# Side-chain changes in a nanobody designed against a YlxR domain-containing protein

The starting design is a 122-residue nanobody (VHH) that sits against a helix and a neighbouring strand of a YlxR domain-containing protein from Cyanophyceae. All structures and binding outcomes here are computed predictions, and none comes from an experiment.

Target sequence: MALKLHRRCVSCQSVALRDSFWRIVRVPIAQDHQILGDRDSKQFQIQLDDGIGRSAYLCKNLDCLQIAQKKNRLGRSLRTHIPPEIFDILKARL

Starting design: QVQLVESGGGLVQPGGSLRLSCAASGFTFSTALMTWVRQAPGKGPEWIADIYKNFVLYRDDSTKGRFTISRDNAKNTLYLQMTSLKPEDTALYYCTAKLFDPVTGDVTGEYRGPGTQVTVSS

Residues are numbered sequentially along each chain, not by an antibody scheme. The binder's CDR2 supplies much of the interface: F55 lies on target P83, E85, I86 and I89, Y52 hydrogen-bonds to target D88, and D50 forms a salt bridge with target R93. Binder L33, in CDR1, also meets target I89, while binder W47 and L57 reach L48 on the target strand. In CDR3, K98, F100 and V107 gather around target A92, and D106 pairs with target K91.

## 1. R59Q/G105Y/D106W

The changes R59Q/G105Y/D106W are made to the starting design, and the predicted outcome is a decline in binding. Binder R59 and G105 only graze the target, whereas D106 has a salt bridge to target K91 that tryptophan cannot form. The variant has no reliable pose, and the effects of lost charge and added bulk cannot be separated.

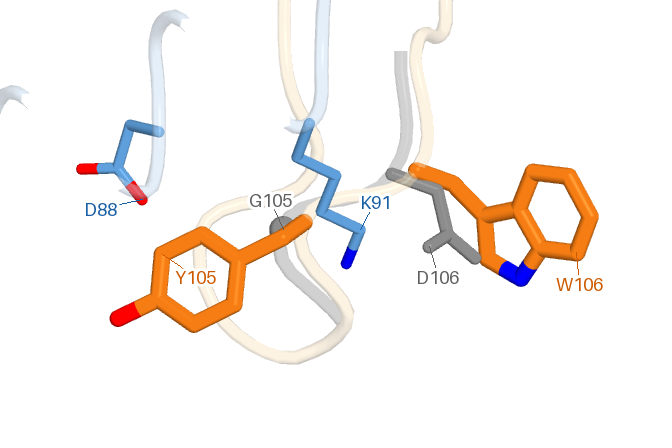
G105Y and D106W overlaid on the earlier pose near target D88 and K91, with old side chains gray, new ones orange and target residues blue. Dashes in these pictures mark polar contacts in a single prediction; only those that persist from model to model count as bonds in the text.

## 2. D106N

Compared with the starting design, the binder carrying D106N shows about the same predicted affinity. The salt bridge to target K91 becomes a hydrogen bond, and binder W47 loses its packing against target L48. A neutral polar partner for the lysine appears sufficient, but the change is not kept.

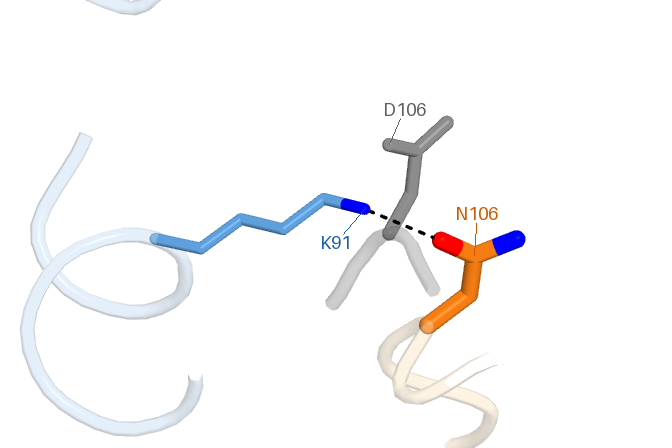
D106N beside target K91.

## 3. F55K

The F55K variant is expected to bind less tightly than the starting design. The phenylalanine covers target P83, E85, I86 and I89, and with lysine the binder cannot be placed with confidence. This largely nonpolar patch probably suits a charged group poorly, despite the nearby glutamate.

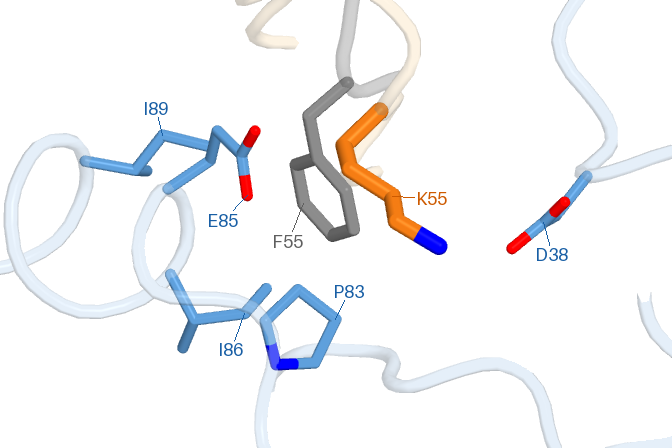
F55K with target D38, P83, E85, I86 and I89.

## 4. F55L/V56P

Introducing F55L/V56P leads to a decline in predicted binding. Leucine offers the patch around target I86 less surface than phenylalanine. Binder V56 has no stable target contact, but proline could distort CDR2 by restricting its backbone. No dependable pose emerges, and either change may be responsible.

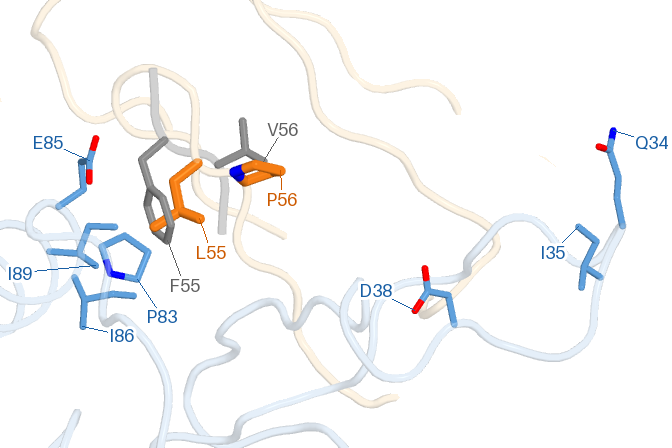
F55L/V56P with target Q34, I35, D38, P83, E85, I86 and I89.

## 5. Y52K/F100Y/G105L

Relative to the starting design, Y52K/F100Y/G105L shows a loss of predicted affinity. Binder Y52 lies against target E85, D88 and I89, and lysine gives up both its ring and its hydroxyl. The other changes add bulk near target A92 and K91. Loss of the tyrosine is a plausible cause, though it is not isolated and the pose is uncertain.

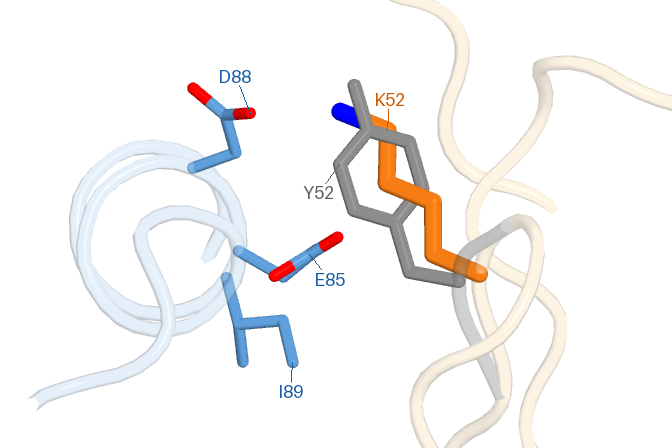
Y52K overlaid on the earlier pose, with target E85, D88 and I89.

## 6. Y52W/Y58R

The Y52W/Y58R variant is predicted to hold the target more weakly than the starting design does. Tryptophan is aromatic but larger than tyrosine, and lacks a hydroxyl to offer target D88. Arginine adds charge where binder Y58 brushes target Q47 and L48. Without a settled pose, neither can be singled out.

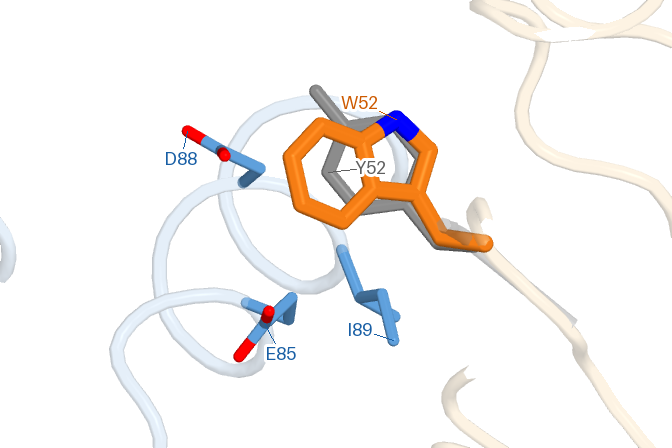
Y52W superimposed on the earlier pose, with target E85, D88 and I89.

## 7. D50Y

The change D50Y is made to the binder, and the predicted outcome is an improvement. Tyrosine keeps the contact with target I89 and replaces the salt bridge to target R93 with a hydrogen bond. A ring with a polar tip probably suits a site between isoleucine and arginine better than a carboxylate, which is costly to shield from water.

Nearby, binder W47 gains a hydrogen bond to target D49 and stops packing against target R93, while binder Y52 and L57 lose contact with target I89. This variant becomes the best design so far.

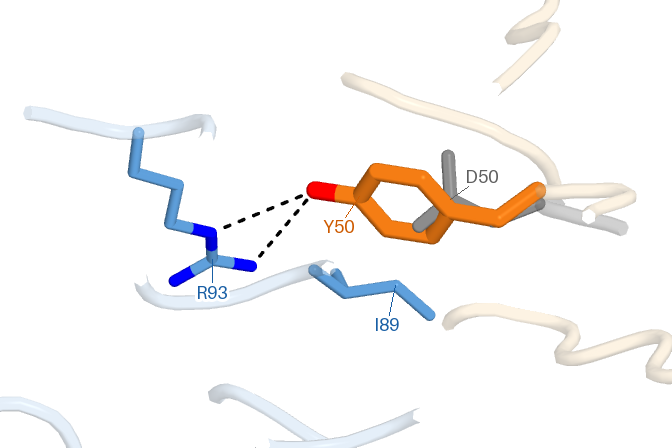
D50Y with target I89 and R93.

## 8. L57H/E110Y

Against the best design so far, the binder carrying L57H/E110Y shows a large loss of predicted affinity. Binder L57 rests on target Q47 and L48, whereas binder E110 has no persistent contact. The more polar histidine is therefore the likelier cause, although there is no reliable pose to confirm it.

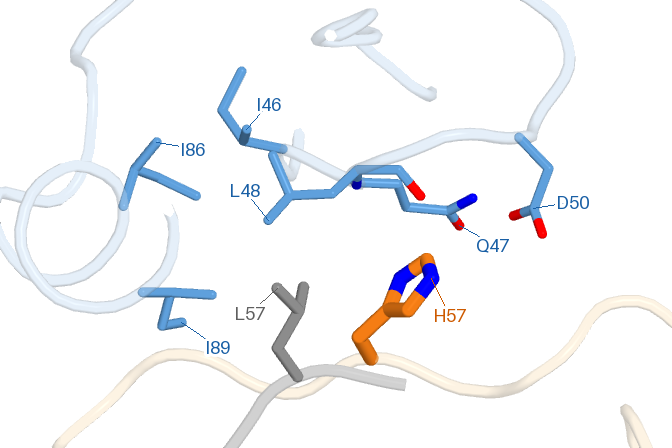
L57H with target I46, Q47, L48, D50, I86 and I89.

## 9. F55R

The F55R variant is expected to bind far less tightly than the best design so far. Like lysine, arginine replaces the ring covering target P83, E85, I86 and I89 with a flexible, charged chain and leaves the pose unresolved. Both single changes suggest that this patch prefers a hydrophobic partner.

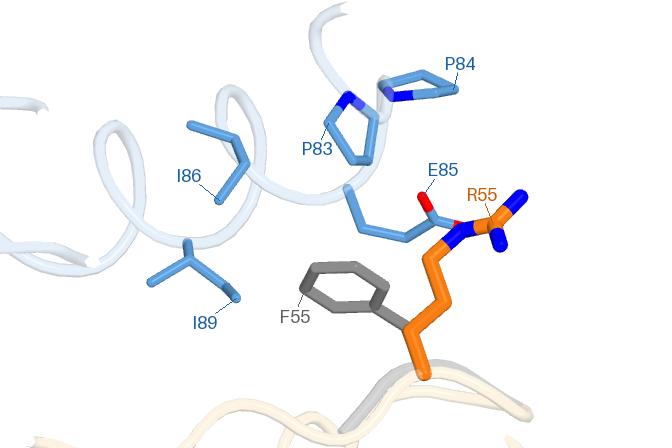
F55R overlaid on the earlier pose, with target P83, P84, E85, I86 and I89.

## 10. F55L/L57V

With F55L/L57V, predicted binding declines steeply. Both side chains stay hydrophobic but shrink, one over the start of the target helix and the other over target Q47 and L48. No convincing pose results, perhaps because too little packing surface remains in this version of CDR2.

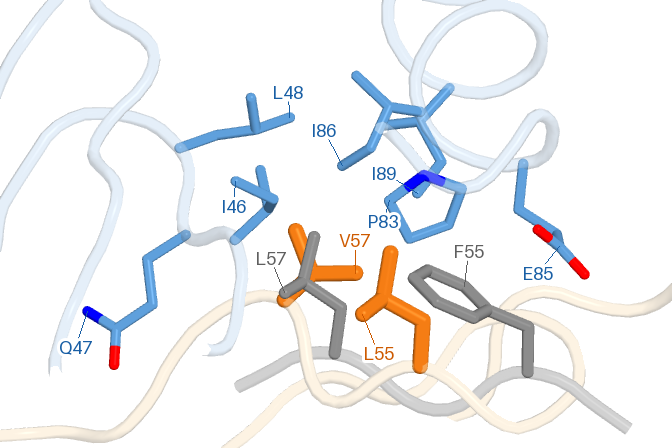
F55L/L57V with target I46, Q47, L48, P83, E85, I86 and I89.

## 11. K53I/F55L/G105K

Compared with the best design so far, K53I/F55L/G105K shows a gain in predicted affinity. Binder I53 packs against target E85, where lysine had no lasting contact. L55 keeps target P83, E85 and I86 but no longer reaches I89. Binder position 105 trades a backbone hydrogen bond to target K91 for packing against target D88, whose charge lysine complements.

Elsewhere, binder Y52 regains target I89, L57 meets target I86, and the N54 backbone hydrogen-bonds to target E85. The added contacts may offset the smaller leucine, though no change can be credited alone. All three are carried forward.

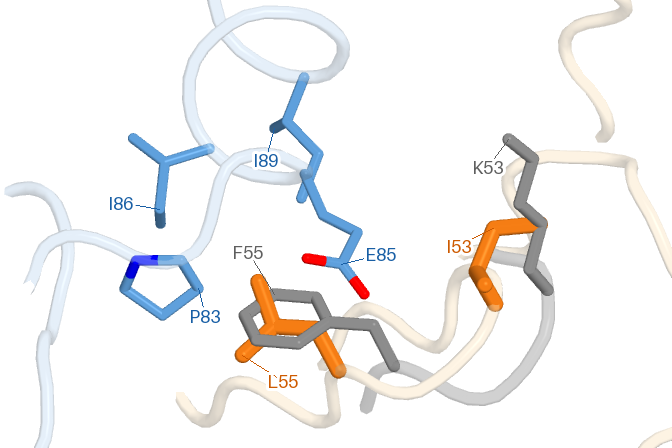
F55L and K53I with target P83, E85, I86 and I89.

## 12. L57V/F100L

The L57V/F100L variant is predicted to bind more tightly than the best design so far, and replaces it. Binder position 57 shifts from target L48 and I86 to Q47 and L48. L100 only skims target D88 and A92, where phenylalanine packed, and binder N54 loses its hydrogen bond. These contacts do not explain the gain. L55 and V57 fared poorly together in variant 10, so their effect appears to depend on the surrounding sequence.

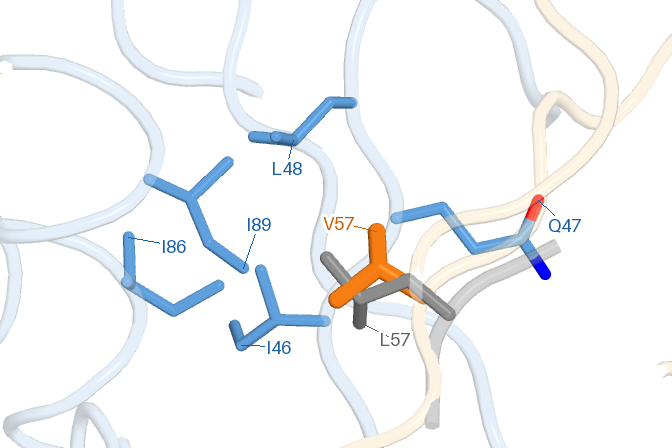
L57V with target I46, Q47, L48, I86 and I89.

## 13. Y58V

The single change Y58V produces a large decline in predicted binding. Tyrosine lightly touches target Q47 and L48, and valine still grazes Q47, a difference too small to account for the result. The ring may instead support the shape of CDR2.

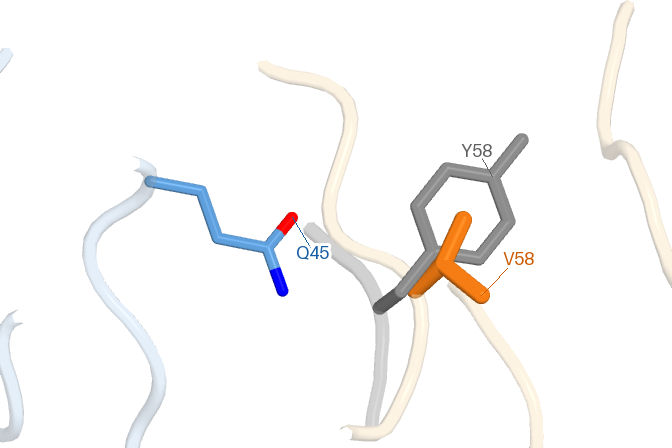
Y58V near target Q45, with the old binder overlaid on the new pose.

## 14. Y50M/L55K/Y58T

Relative to the best design so far, Y50M/L55K/Y58T shows a large drop in computed affinity. M50 retains target I89 but loses the hydrogen bond to R93, and K55 retains target P83 and E85 but loses I86. T58 gains a hydrogen bond to target Q47, which apparently cannot compensate. The result agrees with variants 3 and 13, although each change's share is unknown.

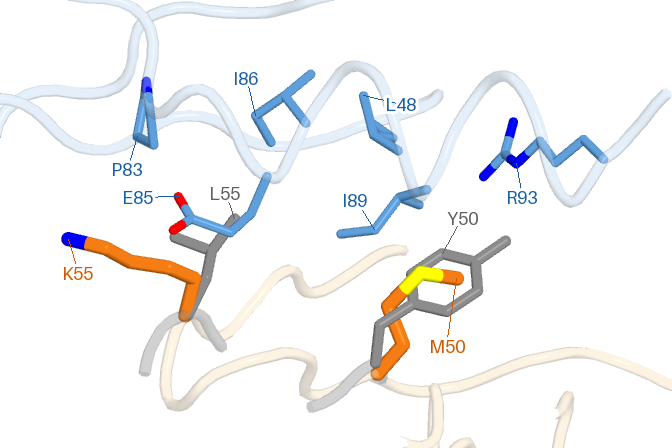
L55K and Y50M with target L48, P83, E85, I86, I89 and R93.

## 15. L33N/K98R/L100V

The L33N/K98R/L100V variant is expected to bind much more weakly than the best design so far. Asparagine puts a polar amide where leucine meets target I89, arginine replaces a lysine that hydrogen-bonds to the backbone of target A92, and valine shortens a side chain already in marginal contact. The first two seem likelier to matter, but the pose is undetermined.

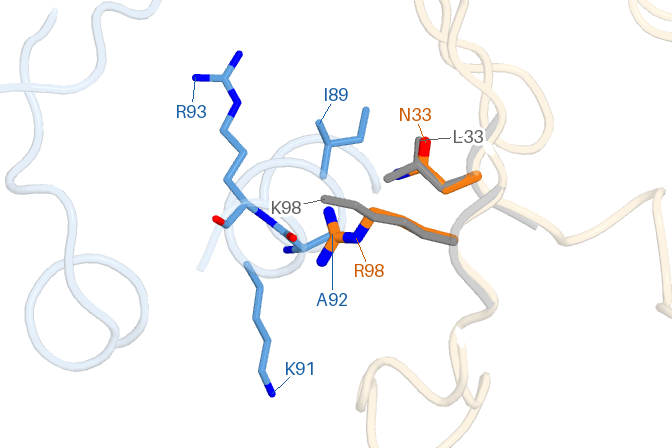
L33N and K98R overlaid on the earlier pose, with target I89, K91, A92 and R93.

## 16. L33F/K105Q

When L33F/K105Q is introduced, predicted binding falls sharply. The binder adopts a different pose: position 33 moves from target I89 to P83, and position 105 leaves target D88 to pack against target T80 and hydrogen-bond to the backbone of target K42. Phenylalanine may be too bulky for the original site, though losing the lysine could also contribute.

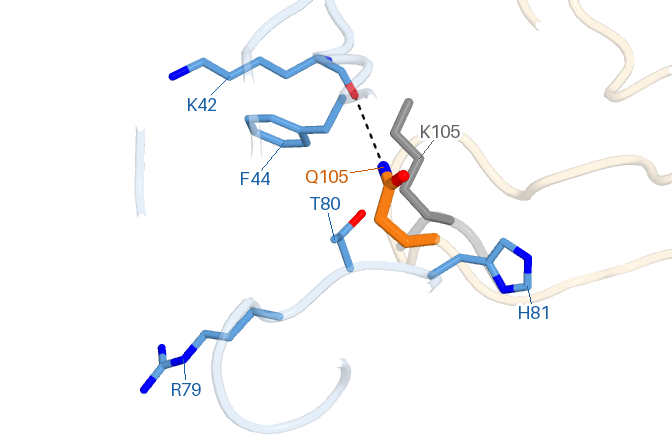
K105Q with target K42, F44, R79, T80 and H81, the old binder overlaid on the new pose.

## 17. Y52N/L55D/T104R

Against the best design so far, Y52N/L55D/T104R shows a large loss of modelled affinity. In an altered pose, N52 still hydrogen-bonds to target D88 but lacks the tyrosine's packing. Neither D55 nor R104 holds a stable contact, so the hydrophobic cover over target I86 and a backbone hydrogen bond to target K91 are gone. The aspartate may also be repelled by target E85.

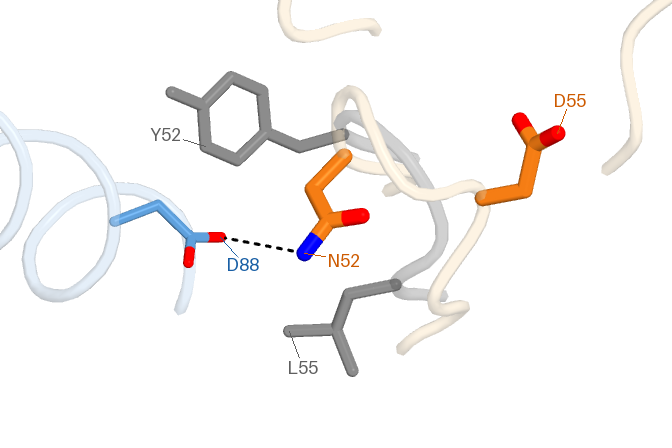
Y52N and L55D with target D88, the old binder superimposed on the new pose.

## 18. L55N/V56P/V57I

The L55N/V56P/V57I variant is predicted to bind far less tightly than the best design so far. Asparagine removes nonpolar surface facing target P83 and I86, proline constrains the backbone, and isoleucine adds bulk beside target Q47 and L48. No reliable pose is found, as with the same proline in variant 4, but neither variant isolates it.

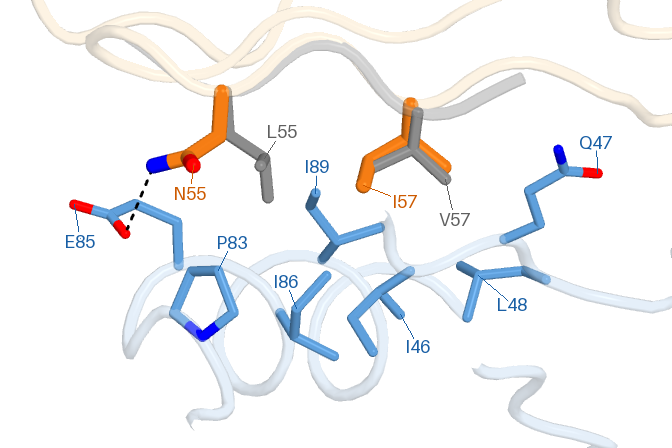
V57I and L55N with target I46, Q47, L48, P83, E85, I86 and I89.

## 19. Y52H/L100N

The changes Y52H/L100N are made, and the predicted outcome is a large decline. Histidine may be too short to reproduce the tyrosine's packing along the helix together with its hydrogen bond to target D88. Binder L100 makes only slight contact, which points toward position 52, although the pose is too uncertain to tell.

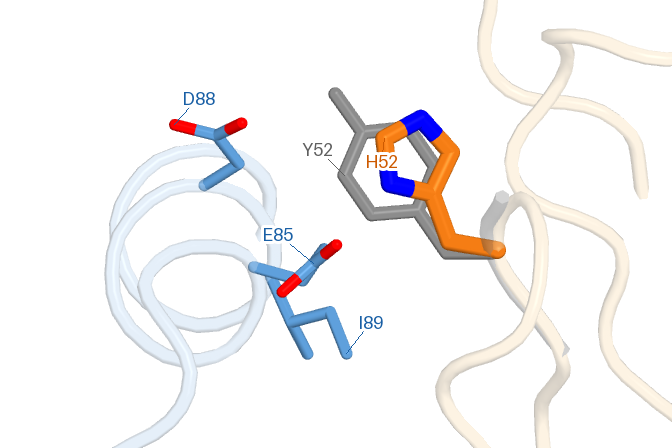
Y52H overlaid on the earlier pose, with target E85, D88 and I89.

## The best design and what the target favors

Variant 12 is the best overall, with far better predicted binding than the start and a confidently modelled interface. It carries D50Y/K53I/F55L/L57V/F100L/G105K.

Final design: QVQLVESGGGLVQPGGSLRLSCAASGFTFSTALMTWVRQAPGKGPEWIAYIYINLVVYRDDSTKGRFTISRDNAKNTLYLQMTSLKPEDTALYYCTAKLLDPVTKDVTGEYRGPGTQVTVSS

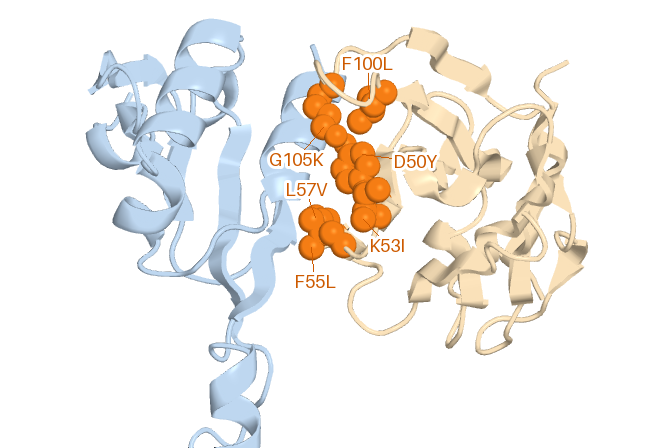
The final complex, with the target pale blue, the binder pale orange and side chains that differ from the start as orange spheres.

The predictions favor a binder that covers the target's nonpolar P83, I86, I89 and L48 and offers hydrogen bonds to the charged residues around them. CDR2 carries most of this interface. Tyrosine at binder position 50, the only gain traced to a single change, joins packing against target I89 with a hydrogen bond to R93, and binder Y52 does likewise with target I89 and D88. Position 55 needs a hydrophobic side chain, either phenylalanine or, in a suitable background, leucine. The best design also has aliphatic residues at 33, 53 and 57, and its framework W47 lies on target L48 and D49.

Around this core, the predicted interface has complementary polar groups: binder R59 meets target D50, K105 meets target D88, K98 meets the backbone of target A92, and D106 meets target K91. Asparagine at 106 serves about as well in the starting design.

The predictions disfavor charge at binder position 55 and valine in place of Y58, despite that tyrosine's slight contact. On the weaker evidence of combined changes, they also disfavor replacing binder Y52 or L33, proline at 56 and histidine at 57. Smaller hydrophobic residues at 55 and 57 are best judged together with the rest of the sequence.